Engineer: The surface this nanobody covers is mostly loop, with a little helix, on a ComF family protein from Bacteroidota.

The target sequence is: MVYGSAKRYAADFLSLFYPRLCNGCKRALIQDEECLCSFCRYELPFTKIHNDRENSMSQVFWGRVDIETATALFYFQKGGKVQNLIHQFKYRGKTEIGIYLGKLLGRQLKNHPVWEPVDVIVPVPLHEKKQFKRGFNQSEVFGRGIRETFGRPMITDNLVRISRTGTQTRKARFKRWENVETVFSIKTPDTFRGKNVLLIDDVITTGSTLEACAQKLKAVKGVKVWLATIAMSV

The starting nanobody is: EVQLVESGGGVVQPGGSLRLSCAASGFTSDDYSDYWYRQAAGIERELIATIMPSGRRKYVDSVKGRFTISRDNSENTMYLQMNSLRAEDTGLYYCARRELPDPGVMYWGQGTLVTVSS

Predicted starting complex, target first:
Amino acid sequence: MVYGSAKRYAADFLSLFYPRLCNGCKRALIQDEECLCSFCRYELPFTKIHNDRENSMSQVFWGRVDIETATALFYFQKGGKVQNLIHQFKYRGKTEIGIYLGKLLGRQLKNHPVWEPVDVIVPVPLHEKKQFKRGFNQSEVFGRGIRETFGRPMITDNLVRISRTGTQTRKARFKRWENVETVFSIKTPDTFRGKNVLLIDDVITTGSTLEACAQKLKAVKGVKVWLATIAMSV
Amino acid sequence: EVQLVESGGGVVQPGGSLRLSCAASGFTSDDYSDYWYRQAAGIERELIATIMPSGRRKYVDSVKGRFTISRDNSENTMYLQMNSLRAEDTGLYYCARRELPDPGVMYWGQGTLVTVSS
Repeated sequence: MVYGSAKRYAADFLSLFYPRLCNGCKRALIQDEECLCSFCRYELPFTKIHNDRENSMSQVFWGRVDIETATALFYFQKGGKVQNLIHQFKYRGKTEIGIYLGKLLGRQLKNHPVWEPVDVIVPVPLHEKKQFKRGFNQSEVFGRGIRETFGRPMITDNLVRISRTGTQTRKARFKRWENVETVFSIKTPDTFRGKNVLLIDDVITTGSTLEACAQKLKAVKGVKVWLATIAMSV
Repeated sequence: EVQLVESGGGVVQPGGSLRLSCAASGFTSDDYSDYWYRQAAGIERELIATIMPSGRRKYVDSVKGRFTISRDNSENTMYLQMNSLRAEDTGLYYCARRELPDPGVMYWGQGTLVTVSS
């Protein structure tokens, strides 16, 4: 009790000299704000499609892979606040944004009847070239936030991305072939046996990456797959 | 050369039934998903039903319980059984096929007209 009060006073004093800034508008954050001020938080374009099992994101996968359902936290709009936050997260190393967005999603899923059956969180593995350049996997950072508020463990070193022949060049793509292929693999399939997996990524475009990962997971006996992303295009 | 050809469209009274067929030819893959879309005048084409290689079927809410997608692989033909037809079901009906695992390739039929009117 006394400890909590002293810690609060010390945090308030330090904020006078080293303010925490809103990642949306750059105003100083108050005590109960994290990452975004209340105004920027209010302006976020939440989809709220997690409430419906058959929704605009899950329909992307009809005929492609059998998933249980899908959600995206936000609609993605060019030039919008979500694009700016994701850009800071991915390219400016502001991982606190990714964790914060994961916490928002995890709160949507917690105690929700559609999402309650999920056992584990699995991030889409980042292509090795991008991981080297960025120094982190953005889907894993997002998953850390989801884990905190949803309360499900995350498995990171099992579903992996393998470059098909590191020598296959992008030149083959300039012809009629889309043949530079990302190959996903599961190191220890028994870990997933019978599990309800939440597969996560940052932004869905065509859904091809999520589809490929989901197919690998579903090849393991008894696996069911839910999908979630930070954003989806409209 | 791959081809999808719809048939079975026509004029039907409200509450009536129709069965659409889609004959597929020239496909070399055994692993595909099949679809029915419809397009009312002046409106974007909408997905209404899907059948996956596993046989799992999905329907949009507006047709759920009234329409059934099915497939006969020995005849290389897919079907849409439409029951309890309503005036709003009037439109061009298209079949489509996606060969797997290539998610960017979908083939389309030319459409068959269904008119629901008294």

Numbering runs sequentially along each chain, with no antibody scheme. How do the two meet?

Analyst: Every structure and binding effect discussed here is predicted, and none is measured. In the binder's CDR1, S33 and Y35 lie against target G63 and hydrogen bond to the backbone of target G63 and W62, respectively. In CDR2, T50, M52 and K58 rest on target W62, with M52 also reaching target G63 and D66. That aspartate takes a hydrogen bond from binder S54 and touches binder R56. Binder K58 and framework K64 form salt bridges with target E54, while R98 in CDR3 leans on target R64 despite their shared positive charge.

Engineer: Take S to N at position 54 together with R to K at position 56, both in CDR2. How does that variant fare?

Analyst: Predicted affinity rises, and this variant becomes the baseline. N54 hydrogen bonds to target D66 as the serine does, while K56 stays against D66 and adds a salt bridge to it. Better charge pairing is a plausible reason, but the substitutions come together, so neither can take the credit alone.

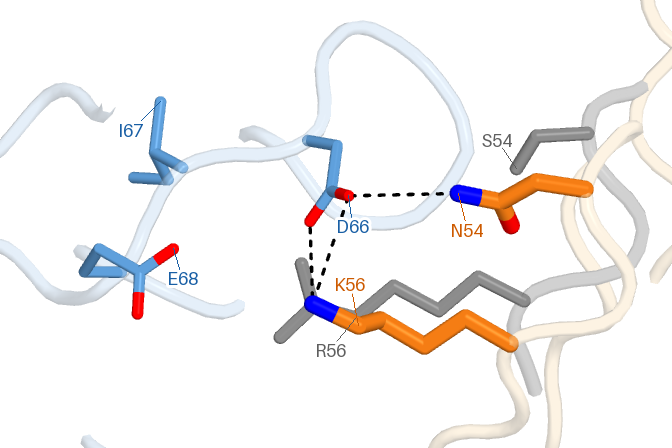
S to N at position 54 and R to K at position 56, with old side chains in gray, new ones in orange and target D66, I67 and E68 in blue. Here and below, any dashes link polar atoms that lie close in one sampled model; only those that persist from model to model count as bonds in the text.

Engineer: What about N to D at position 54 with Y to T at position 59, also in CDR2?

Analyst: That variant is predicted to bind worse, so the baseline stands. D54 gives up the hydrogen bond to target D66 and finds no lasting partner. Position 59 only grazes target E54 and W62 with either side chain. Repulsion between the aspartates seems likely, though an effect from position 59 cannot be excluded.

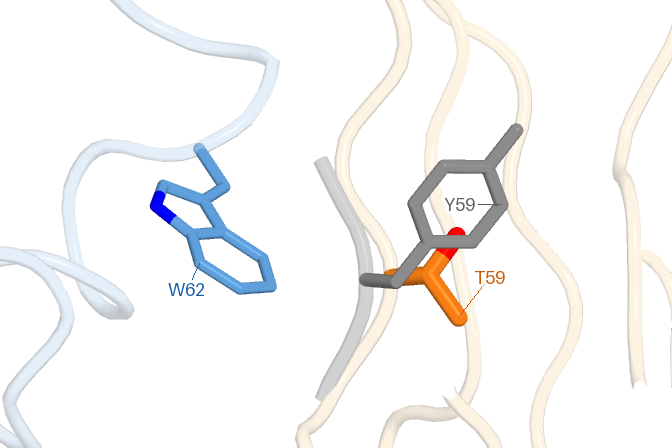
Y to T at position 59, shown with target W62.

Engineer: In CDR3, what comes of R to E at position 98 plus L to K at position 100?

Analyst: Predicted affinity falls sharply, and both are dropped. In the baseline, R98 lies against target R64, and L100 brushes target G63 and R64. A glutamate facing that arginine looks attractive on paper, yet the variant cannot be placed reliably on the target, leaving no new contacts to explain the loss.

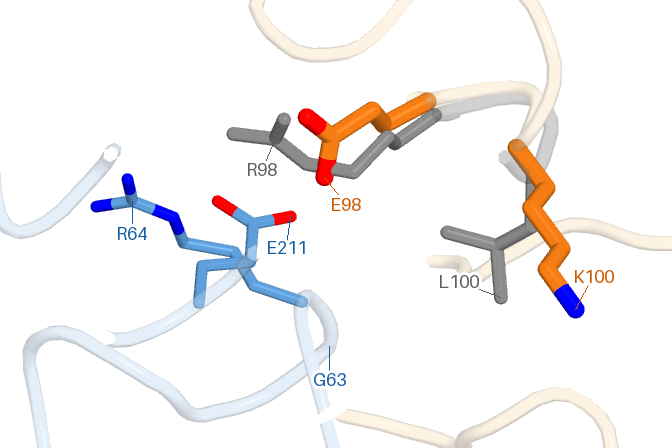
R to E at position 98 and L to K at position 100, laid onto the baseline pose beside target G63, R64 and E211.

Engineer: And S to T at position 33 in CDR1, combined with R to W at position 98?

Analyst: This is expected to be a much weaker binder and is set aside. The baseline has S33 hydrogen bonded to target G63 and R98 against target R64, whereas the variant has no dependable binding arrangement. Threonine's extra methyl group or tryptophan's broad ring might crowd the target loop, but their effects cannot be separated.

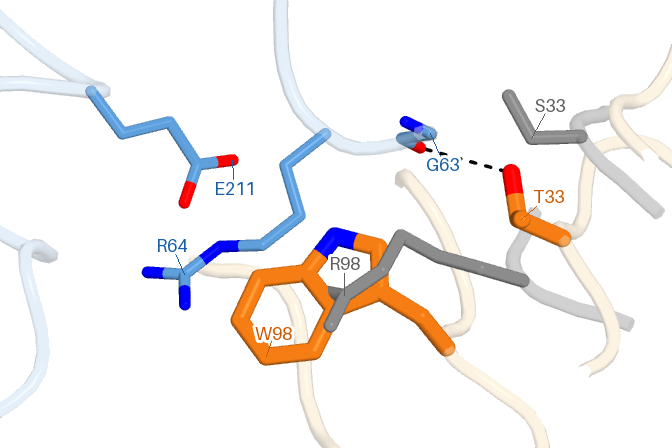
S to T at position 33 and R to W at position 98, with target G63, R64 and E211.

Engineer: How does M to L at position 52 in CDR2 do by itself?

Analyst: It is predicted to weaken binding, so methionine stays. In the baseline, M52 stretches across target G63, V65 and D66, but leucine reaches only G63. Binder K56 also stops resting on target D66, and binder K58 loses its salt bridge with target E54. A shorter, branched side chain probably follows this loop less well than flexible methionine.

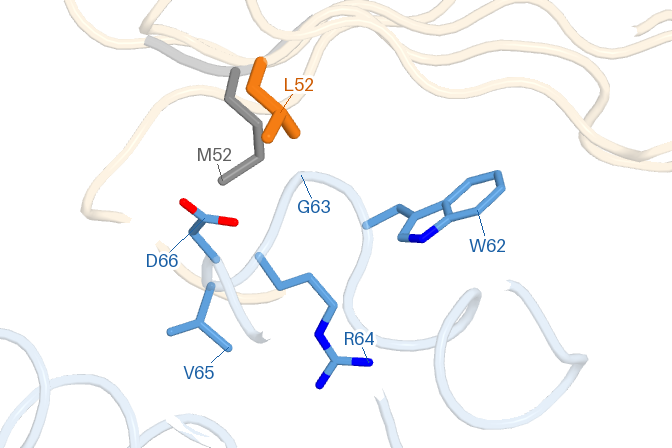
M to L at position 52, beside target W62 through D66.

Engineer: What happens with S to Q at position 33?

Analyst: The variant is a far poorer predicted binder and is not kept. Serine sits directly against target G63 and bonds to its backbone, while the glutamine variant yields no trustworthy placement. Glycine lets a partner approach very closely, so there may be no room for a longer side chain, even one able to hydrogen bond.

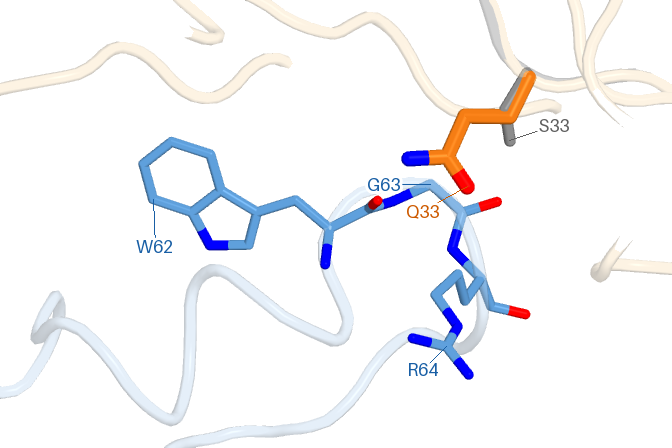
S to Q at position 33, laid onto the baseline pose with target W62, G63 and R64.

Engineer: Staying in CDR1, what about Y to L at position 35?

Analyst: Predicted binding is about the same, and the baseline keeps its tyrosine. Y35 lies on target G63 and hydrogen bonds to the backbone of W62 and G63, whereas leucine only skims them. Elsewhere, binder L100 settles against target R64 and binder V60 leaves target W62. Either these changes offset one another, or the tyrosine's hydrogen bonds may add little overall.

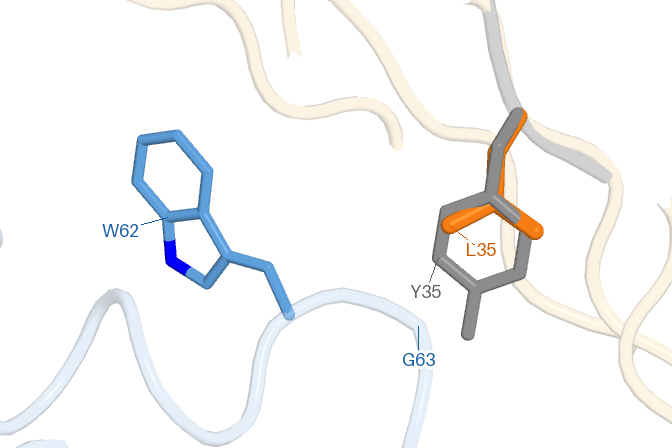
Y to L at position 35 near target W62 and G63, with the baseline binder laid onto the variant's pose.

Engineer: How about T to V at position 50 in CDR2?

Analyst: It is predicted to bind better and becomes the baseline. Both side chains press against target W62, but valine has a methyl group where threonine has a hydroxyl, which probably suits the largely nonpolar ring. The binder also shifts, taking its M52 off target V65 and D66 and its V60 off target W62, so the effect may not be purely local.

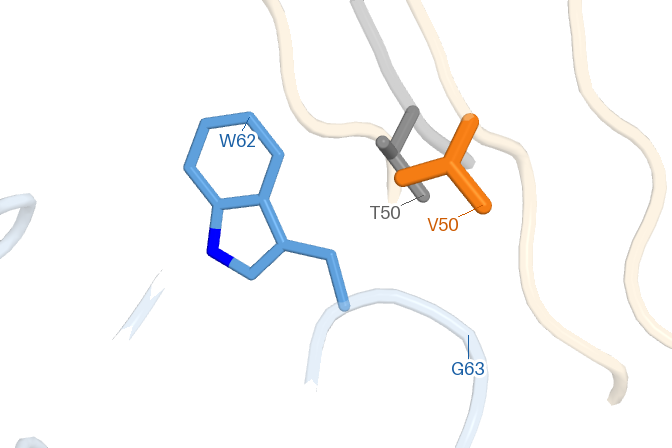
T to V at position 50, with target W62 and G63.

Engineer: On that baseline, what does S to Y at position 33 do?

Analyst: Predicted affinity falls steeply, so serine remains. Its close fit and hydrogen bond to target G63 give way to a complex whose arrangement is uncertain. Together with the glutamine and threonine variants, this suggests a tight space, although the threonine comes with a second substitution.

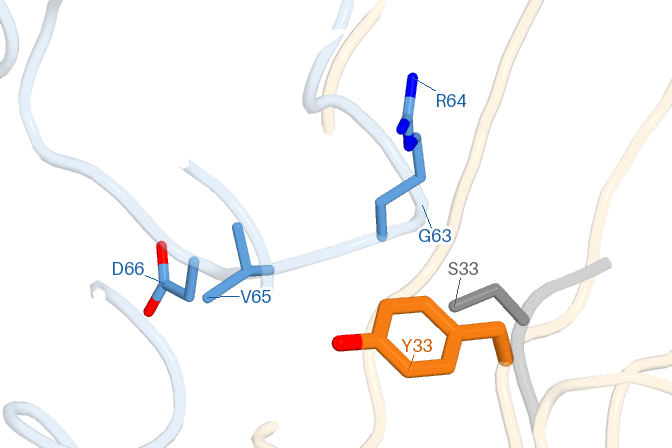
S to Y at position 33, beside target G63, R64, V65 and D66.

Engineer: And E to Q at position 99 in CDR3?

Analyst: Predicted affinity is essentially unchanged, and E99 is retained. The glutamate forms a salt bridge with target R176, while glutamine makes no persistent contact. That pairing appears to contribute little, perhaps because water satisfies the charges almost as well.

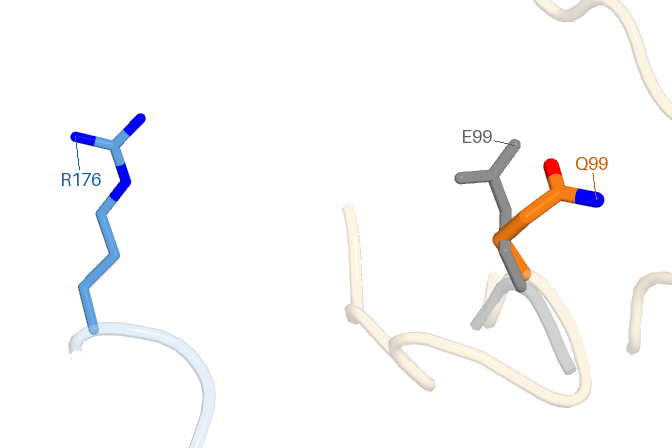
E to Q at position 99, shown with target R176.

Engineer: What follows from Y to R at position 35?

Analyst: The variant is predicted to bind far worse and is discarded. Arginine still hydrogen bonds to the backbone of target W62, but loses the tyrosine's hydrogen bond and close fit to G63. Leucine gives those up without a penalty, so their loss alone is a poor explanation. More likely, a long, positively charged side chain is costly here, possibly because target R64 is nearby.

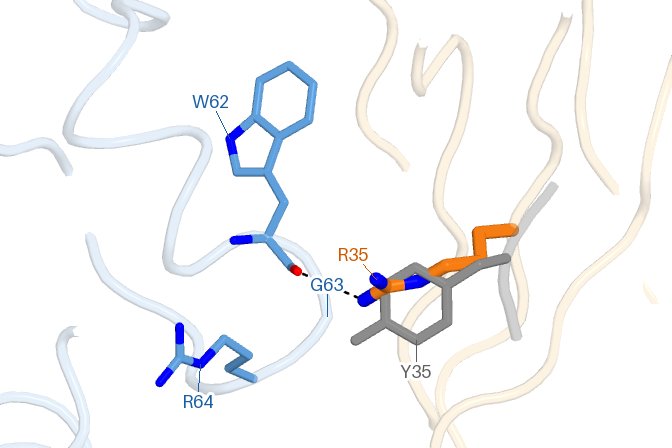
Y to R at position 35, with target W62, G63 and R64.

Engineer: Consider D to W at position 102 with P to M at position 103, both in CDR3. What is the effect?

Analyst: Expected binding hardly moves, so neither is carried forward. W102 rests on target W177, which the aspartate only brushes, and M103 meets target S208, where proline has no stable contact. The contacts do not explain why the added packing brings no gain.

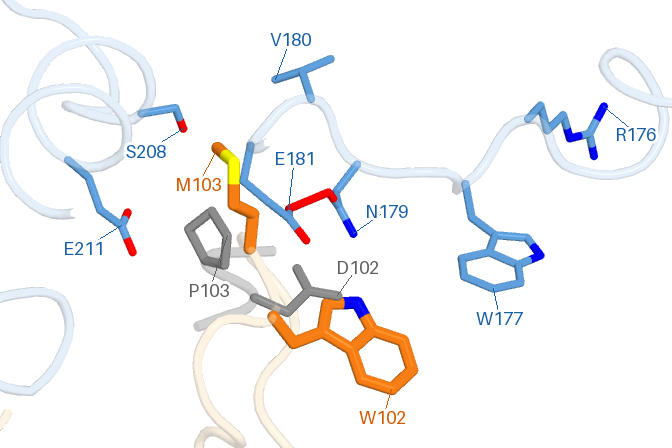
D to W at position 102 and P to M at position 103, among target residues including R176, W177, S208 and E211.

Engineer: Back in CDR2, how does K to N at position 58 fare?

Analyst: It is predicted to strengthen binding and joins the baseline. Asparagine stays against target W62 but gives up lysine's salt bridge with target E54. Meanwhile, binder M52 regains target V65 and D66, and binder K56 adds a hydrogen bond to the backbone of target I67. The smaller side chain may let CDR2 settle more closely along the loop, outweighing the lost charge pair.

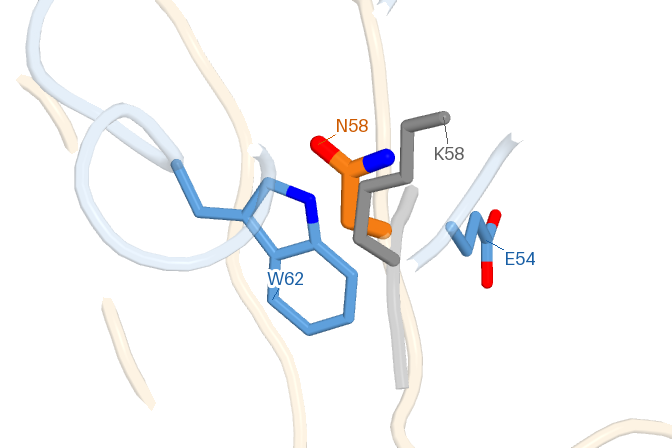
K to N at position 58, with target E54 and W62.

Engineer: What about M to Q at position 52?

Analyst: It is a poorer predicted binder, so M52 stays. Like leucine, glutamine keeps target G63 but loses V65 and D66, and binder K56 again stops resting on D66. Binder N58 gains a hydrogen bond to target E54, and binder D61 no longer sits close to that like charge, but this apparently does not compensate. Methionine's combination of reach and nonpolar character seems to matter.

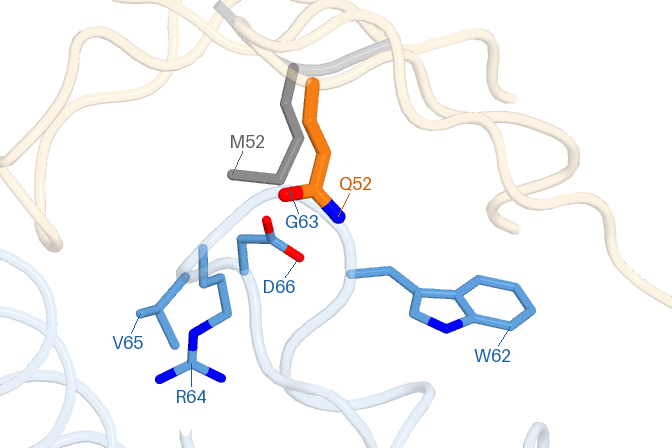
M to Q at position 52, beside target W62 through D66.

Engineer: Which design comes out best overall?

Analyst: The one carrying T to V at position 50, S to N at position 54, R to K at position 56 and K to N at position 58. It is expected to be a much stronger binder than the start, and its interface is modelled with confidence.

Its sequence is: EVQLVESGGGVVQPGGSLRLSCAASGFTSDDYSDYWYRQAAGIERELIAVIMPNGKRNYVDSVKGRFTISRDNSENTMYLQMNSLRAEDTGLYYCARRELPDPGVMYWGQGTLVTVSS

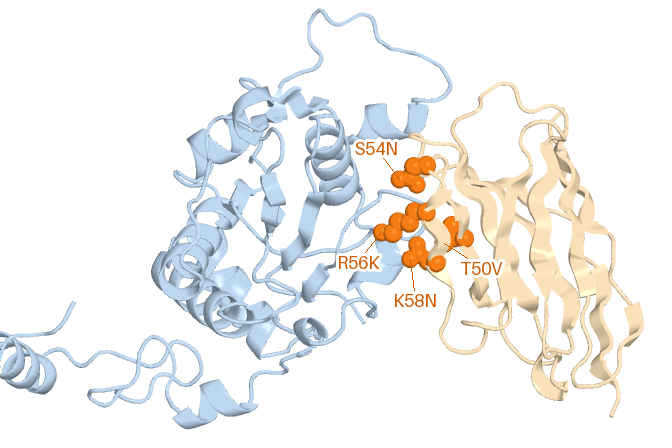
The whole final complex, with the target in pale blue, the binder in pale orange and side chains that differ from the start as orange spheres.

Engineer: So what does this target want from a binder?

Analyst: The predictions favor CDR1 and CDR2 fitting closely along the target loop from W62 to I67. On the binder, that means a small serine at position 33 against target G63, nonpolar valine at 50 and compact, neutral asparagine at 58 against target W62, and flexible methionine at 52. Facing target D66, they favor a neutral hydrogen bond donor at 54 paired with lysine at 56. Position 35 accepts tyrosine or leucine.

They disfavor bulk at 33, arginine at 35, leucine or glutamine at 52 and, probably, negative charge at 54. Binder R98 is safest left alone, though it is only ever changed alongside another residue. Extra CDR3 packing on target W177 and S208 offers no predicted benefit, and the salt bridges from binder positions 58 and 99 appear dispensable.